The binder covered a patch of a Nitriliruptor sp. hydrogenase maturation protease made up of two short helical stretches, a neighbouring loop and the edge of a sheet. Proline, leucine and aromatic side chains lay near the middle of this surface, with charged residues around them.

The target sequence was: MLVIGVGSLLRTDDAVGRVVADRLEALHLDDVEVASVHQLTPELAPSFDRRRLVVIVDAAVDVAQLTVSPIEIDGSGELMTHHLGPAGLLSFAAKLGWRPERAVAVRIPVRDLEVGTELSGEGAGLVEQALTEVRALLHSLR

The starting design, an 87-residue minibinder, was: GKVPKYRKPLKISDDLKNLIKKTAKKQFGAEIDFDDPDNYSQARLYKDEDGKLKVVVLVDYENDPDKQFAFKLELKDGKYKLIKAAN

A model of the two together, with the target as the first chain:
Amino acid sequence: MLVIGVGSLLRTDDAVGRVVADRLEALHLDDVEVASVHQLTPELAPSFDRRRLVVIVDAAVDVAQLTVSPIEIDGSGELMTHHLGPAGLLSFAAKLGWRPERAVAVRIPVRDLEVGTELSGEGAGLVEQALTEVRALLHSLR
Amino acid sequence: GKVPKYRKPLKISDDLKNLIKKTAKKQFGAEIDFDDPDNYSQARLYKDEDGKLKVVVLVDYENDPDKQFAFKLELKDGKYKLIKAAN
């Protein structure tokens, strides 16, 4: 199982995805690999191959609540509109022969994208909720 | 089965960048410009779990959803060879 946390550690609540990933890494869970990245990039694609689960955790400005949703791998996803998105990366990874069994996005609502190294209180609370959801997903496959 | 781990990308030489551009043009008629901030095509060199050097390329040609492509190369016998291409 692979968990990817995405975001900038230099922007307050934009770091929430990476904080969740770092918290999971510290647990040293068996059969769980964790990656903490600034953005999604093509070299992640080979690591998706034959994973039972890929989880991508990122901040989102377009959701009102924390969301857990499947990533559409076989869609005609927008690979490179402005940033490489999860659906686009996973779709082309699968086409290149690096297909996971299941992929899930955990999107964490954020409104504070100012420069800074510390999370807001709301951001820290959402990290705990996201960690609970990701651990539930991982336990459902164990 | 053994699954591939995430591996940080390696630096890409100018000669390899030129090969990647030629490959994209040959396979898809696509122009890659790594120096143009409005070109979102990305290429990454990495070493796989068997120690083999591979390239993954995502091509965004003209920012058109119908012109987005991918391919992978592998170093074999001193030359990078196209292994798979998709759109």

Every structure and effect described here was computed, with outcomes reflecting how a predicted interface scored, and none was measured. Each design was made from the best one so far, called the template, and compared with it.

The first design carried K26E, a charge reversal in the binder's first helix, where the lysine had no lasting contact with the target. It scored below the template. The glutamate was equally uninvolved, although a backbone hydrogen bond from binder K2 to target R50 disappeared. The local contacts did not explain the decline.

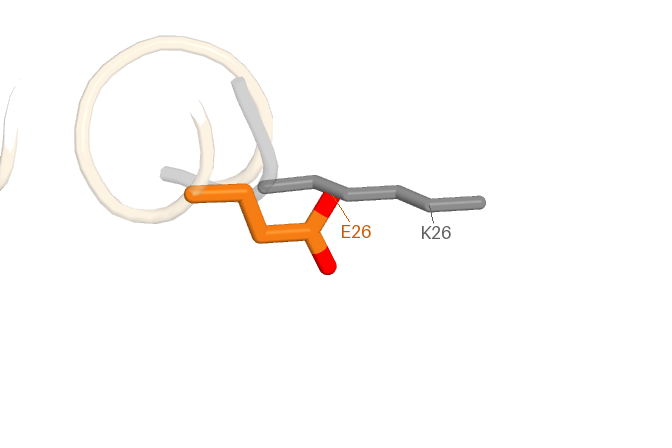
K26E is shown with the old side chain in gray and the new one in orange, and no target residue, which would be blue, is close enough to be drawn. Throughout, dashed lines are the polar contacts of just the one model drawn; the text counts only contacts that most of the models share.

V56T altered a valine on the binder's third strand that rested against target P42 and W98. Predicted affinity was far lower, and the model could no longer place the binder reliably. Threonine has nearly the shape of valine but trades a methyl group for a hydroxyl, which suggested that this spot between two rings tolerated polarity poorly.

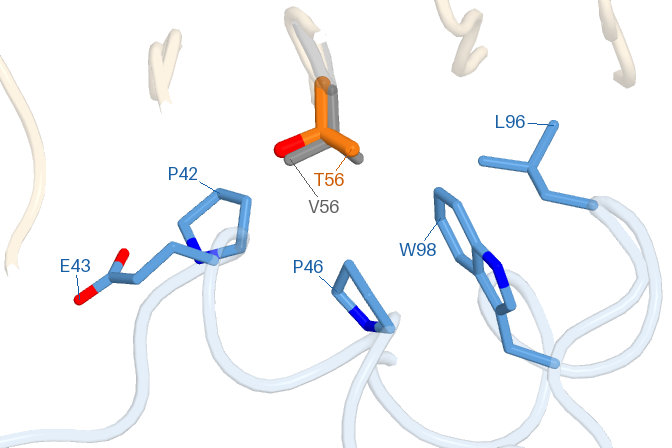
V56T, laid onto the template's pose, is shown with target P42, E43, P46, L96 and W98.

Two residues along the same strand, L58T replaced a leucine nestled among target P42, L79, M80 and L84. This design ranked far worse, with no dependable binding arrangement. A shorter, more polar side chain probably could not fill the hydrophobic space between the proline and the loop.

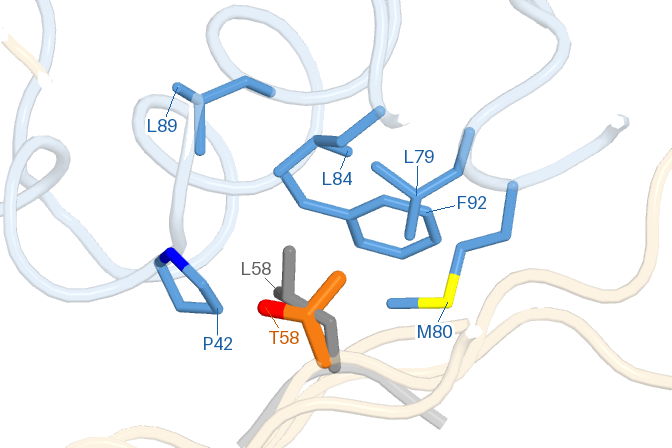
L58T, laid onto the template's pose, is shown with target P42, L79, M80, L84, L89 and F92.

V56Q returned to the valine lying against target P42 and W98. The result was expected to be a much weaker binder, and its position on the target was uncertain. Glutamine differs from threonine in length and shape, but both are polar, so a need for a compact nonpolar group would account for both results.

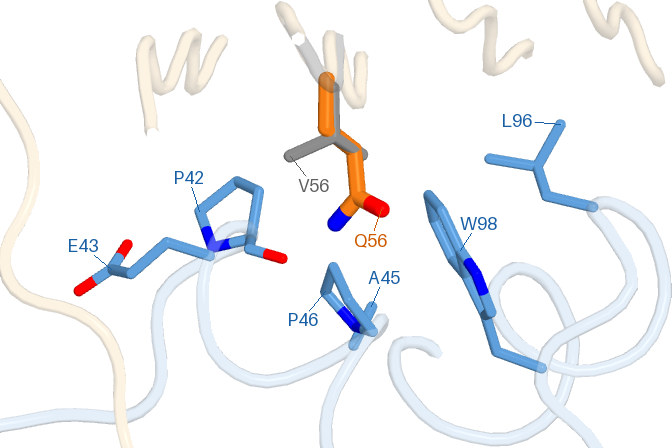
V56Q, laid onto the template's pose, is shown with target P42, E43, A45, P46, L96 and W98.

On the binder's fifth strand, A86E changed an alanine that touched target K95. The design scored far below the template and yielded no trustworthy complex. Glutamate might seem a natural partner for lysine, but the alanine may have occupied a close-fitting site with little room for a longer, charged group.

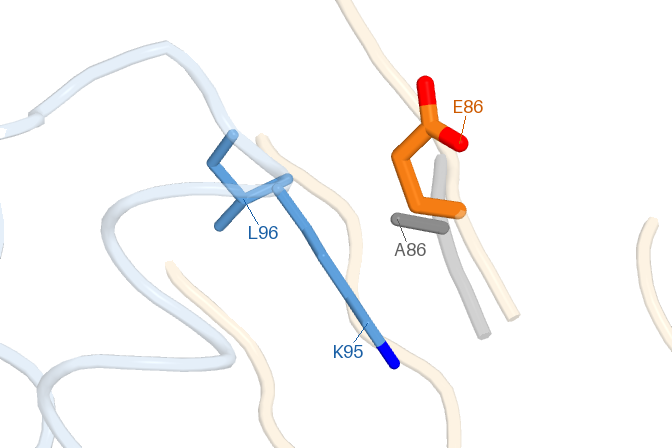
A86E is shown with target K95 and L96.

R44K edited the binder's second strand, where the arginine lay along target T41, P42 and E43 and formed a salt bridge with E43. It ranked far worse, leaving the docking in doubt. Since the positive charge was retained, the arginine's reach and its flat guanidinium group, which can donate several hydrogen bonds, were probably what mattered.

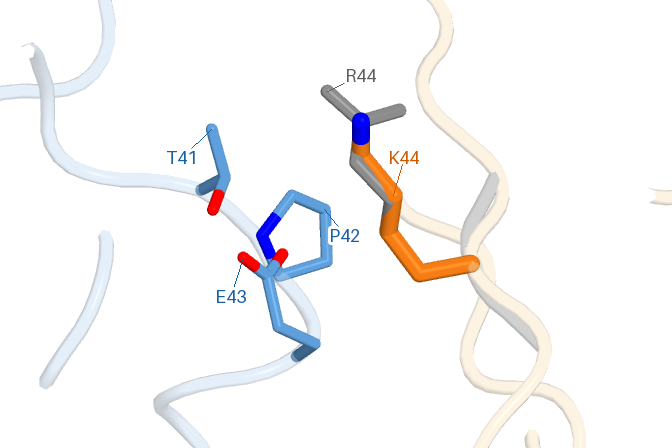
R44K is shown with target T41, P42 and E43.

In the loop near the binder's N terminus, K5V replaced a lysine that leaned on target E33. Predicted affinity fell steeply, and no reliable placement emerged. Valine may have removed a helpful charge near the glutamate or changed the course of the loop, though the lone contact explained little of so large an effect.

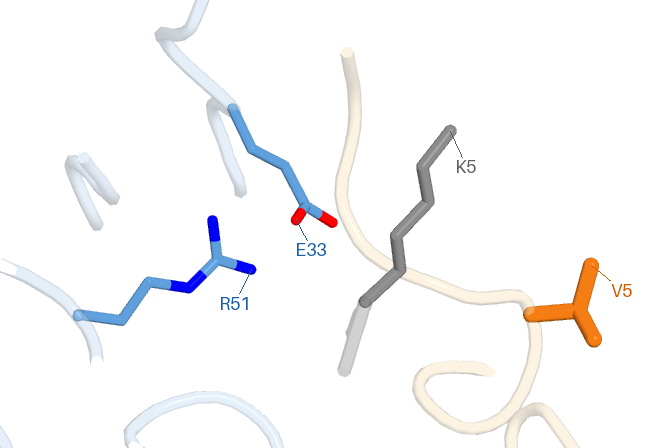
K5V, laid onto the template's pose, is shown with target E33 and R51.

P65Y put an aromatic ring in place of a binder loop proline that only grazed target E78. The design was expected to be a weaker binder. The tyrosine merely brushed target M80, so it apparently gained little in exchange for the backbone restraint that proline provides.

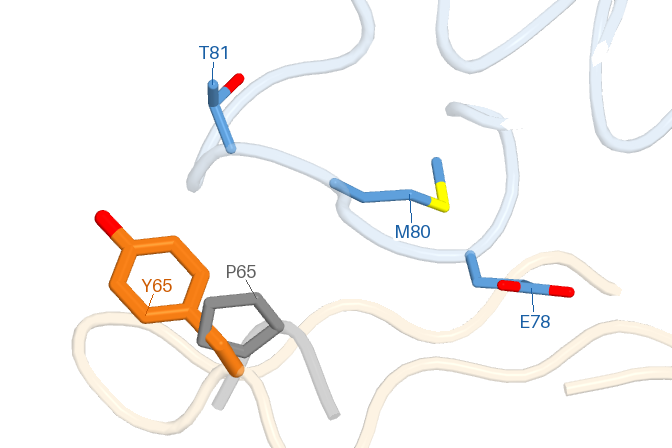
P65Y is shown with target E78, M80 and T81.

Y6K changed a tyrosine on the binder's first strand. That residue made a backbone hydrogen bond to target E33, hydrogen-bonded to E43, and lay against E43 and L44. The score dropped far below the template's, and the model did not settle on a binding mode. Even with acidic neighbours, a flexible lysine seemed a poor substitute for a broad ring bearing a hydroxyl.

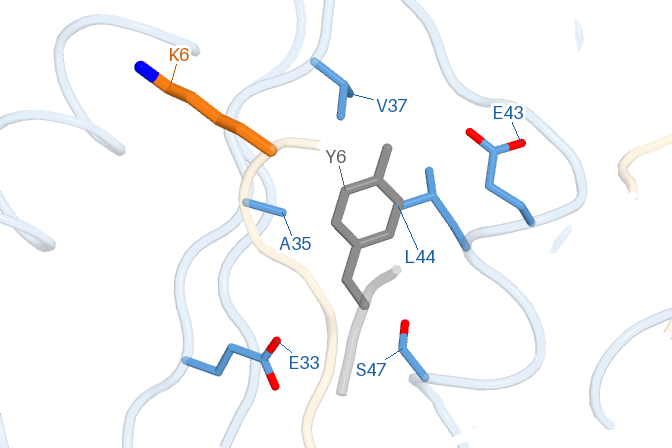
Y6K, laid onto the template's pose, is shown with target E33, A35, V37, E43, L44 and S47.

A86G removed the methyl group of the binder alanine beside target K95. This ranked far worse and gave no credible docking. Glycine offers less surface and loosens a strand. Together with the glutamate result, this suggested that the position needed a small side chain on a steady backbone.

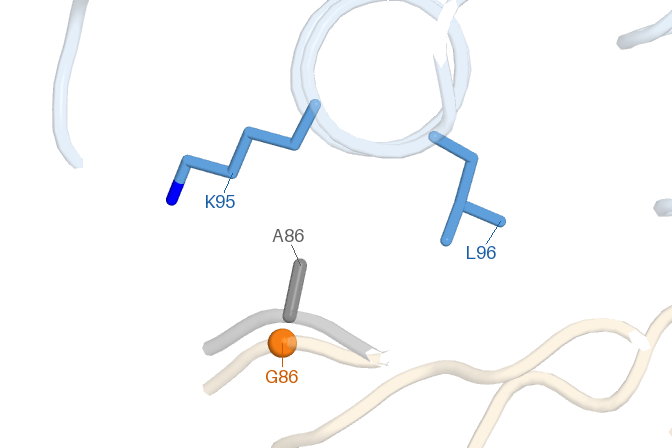
A86G, laid onto the template's pose, is shown with target K95 and L96.

Y40H altered a tyrosine on the binder's second strand that made only glancing contact with target T81 and H82. Predicted affinity was much lower, and the binder's placement became unreliable. Such light contacts did not account for the loss. None of the edits so far had been kept, so the starting design remained the template.

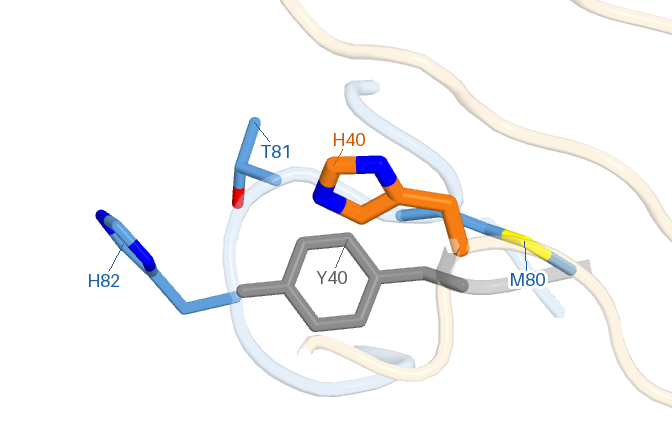
Y40H, laid onto the template's pose, is shown with target M80, T81 and H82.

D60A replaced an aspartate on the binder's third strand that sat against target M80. The design scored far above the template and took its place. The alanine touched target L79 instead, while binder Y40 gained contact with target L84, binder E62 with T81, and binder Q68 with E78. Binder R44 lost its contact with T41. Removing a carboxylate from beside hydrophobic side chains probably spared the cost of stripping away its water and let the target's loop settle against the binder.

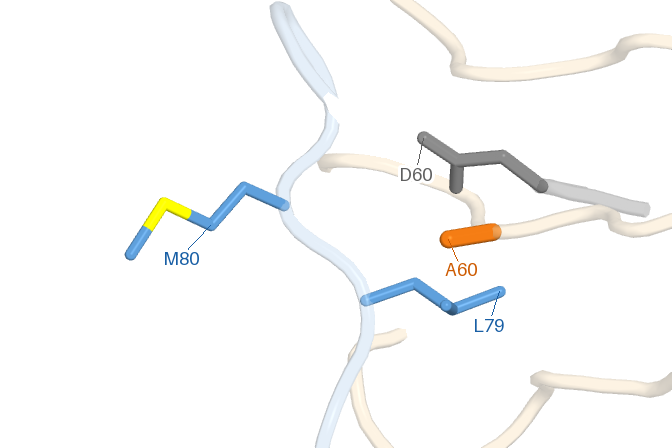
D60A is shown with target L79 and M80.

With A60 in place, K72L changed a lysine on the binder's fourth strand that lay against target L96 and W98 and hydrogen-bonded to the L96 backbone. It ranked better and became the new template. Leucine kept both neighbours without the hydrogen bond, and the binder shifted on the target. Binder G1 gained a backbone hydrogen bond to target R51, and binder K2 and V3 met target E33 and L2, respectively. Binder K5, Y6 and P9 lost their respective contacts with target E33, L44 and E43. A nonpolar side chain plausibly suited the leucine and tryptophan better, although the rearrangement may also have contributed.

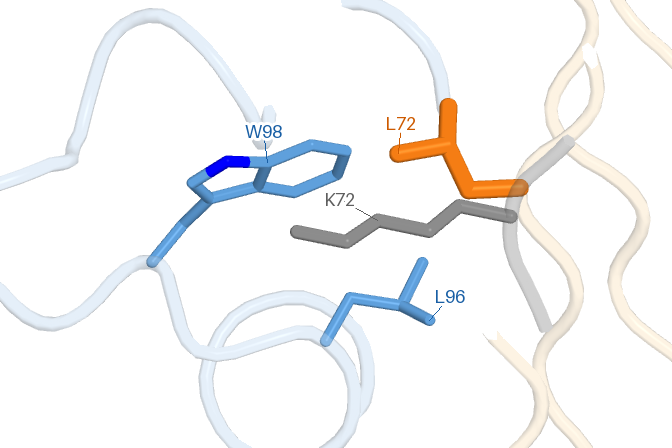
K72L is shown with target L96 and W98.

On the template carrying D60A and K72L, Q68S shortened a fourth-strand glutamine that touched target L79 and hydrogen-bonded to its backbone. Predicted affinity was essentially unchanged, and the edit was not kept. The serine only skimmed target K95. Binder Y40 exchanged target T81 for L79, and binder L58 lost touch with P42 and L79. The glutamine's hydrogen bond therefore seemed dispensable.

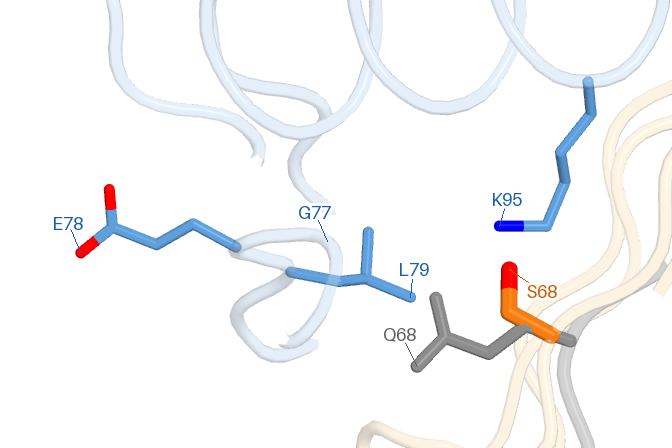
Q68S is shown with target G77, E78, L79 and K95.

Q68A removed the same glutamine, with its contact and hydrogen bond to target L79. The design ranked about level with the template, which stayed in place. The alanine met target M80, binder L58 and A60 also switched from L79 to M80, and binder E62 formed a hydrogen bond to target H82. As with serine, the target's loop appeared able to offer alternative contacts of similar value.

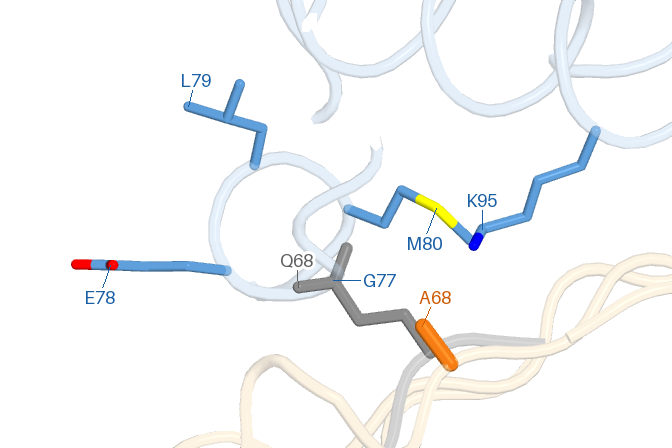
Q68A is shown with target G77, E78, L79, M80 and K95.

Y40K replaced the binder tyrosine that, in this template, rested on target T81 and H82 and hydrogen-bonded to H82. It scored about the same and was not carried forward. Lysine retained only the T81 contact. Binder L58 traded target L84 for M80 and binder P65 reached G77, while binder A60 lost its contact with L79 and binder Q68 its hydrogen bond to that residue. These changes may have offset one another. Histidine had been tested on a different template, so its much poorer result could reflect either the side chain or the background.

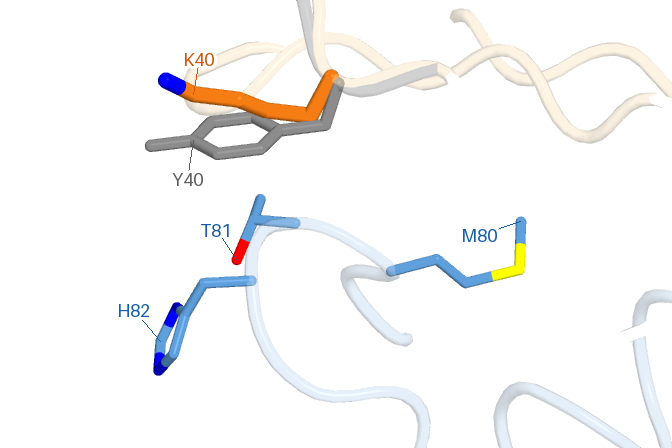
Y40K is shown with target M80, T81 and H82.

The best design overall combined D60A and K72L. It ranked far better than the start, and its interface was predicted with confidence.

Its sequence was: GKVPKYRKPLKISDDLKNLIKKTAKKQFGAEIDFDDPDNYSQARLYKDEDGKLKVVVLVAYENDPDKQFAFLLELKDGKYKLIKAAN

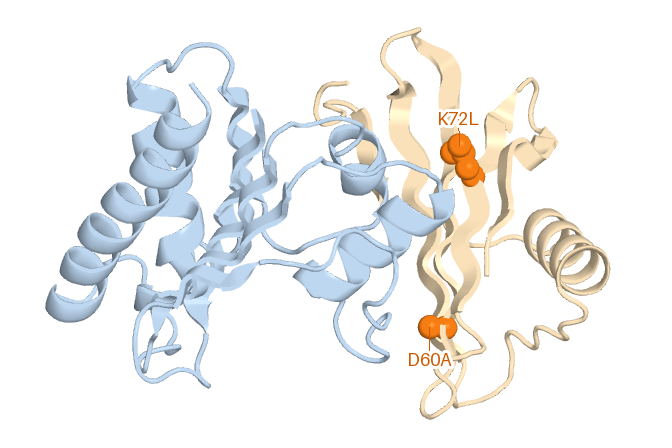
The whole final complex is shown with the target in pale blue, the binder in pale orange and the side chains that differ from the start as orange spheres.

On this target, the predictions favored a nonpolar binder sheet over P42, L79, L84, F92, L96 and W98. Compact V56 and the longer L58 carried its centre, and the polar replacements tried there were strongly disfavored. The gains came from removing charges beside hydrophobic target residues, with alanine at binder position 60 next to L79 and leucine at position 72 against L96 and W98.

Around that centre, the predictions favored arginine over lysine at binder position 44, paired with target E43, and alanine over glutamate or glycine at position 86, beside target K95. Binder K5, Y6, K26 and P65 were better left alone, at least in the starting design. Position 68 accepted small side chains, and position 40 accepted lysine in the improved template, though histidine was disfavored in the original. The main things to avoid were polar groups in the hydrophobic centre and the assumption that a nearby opposite charge would make up for a poorer fit.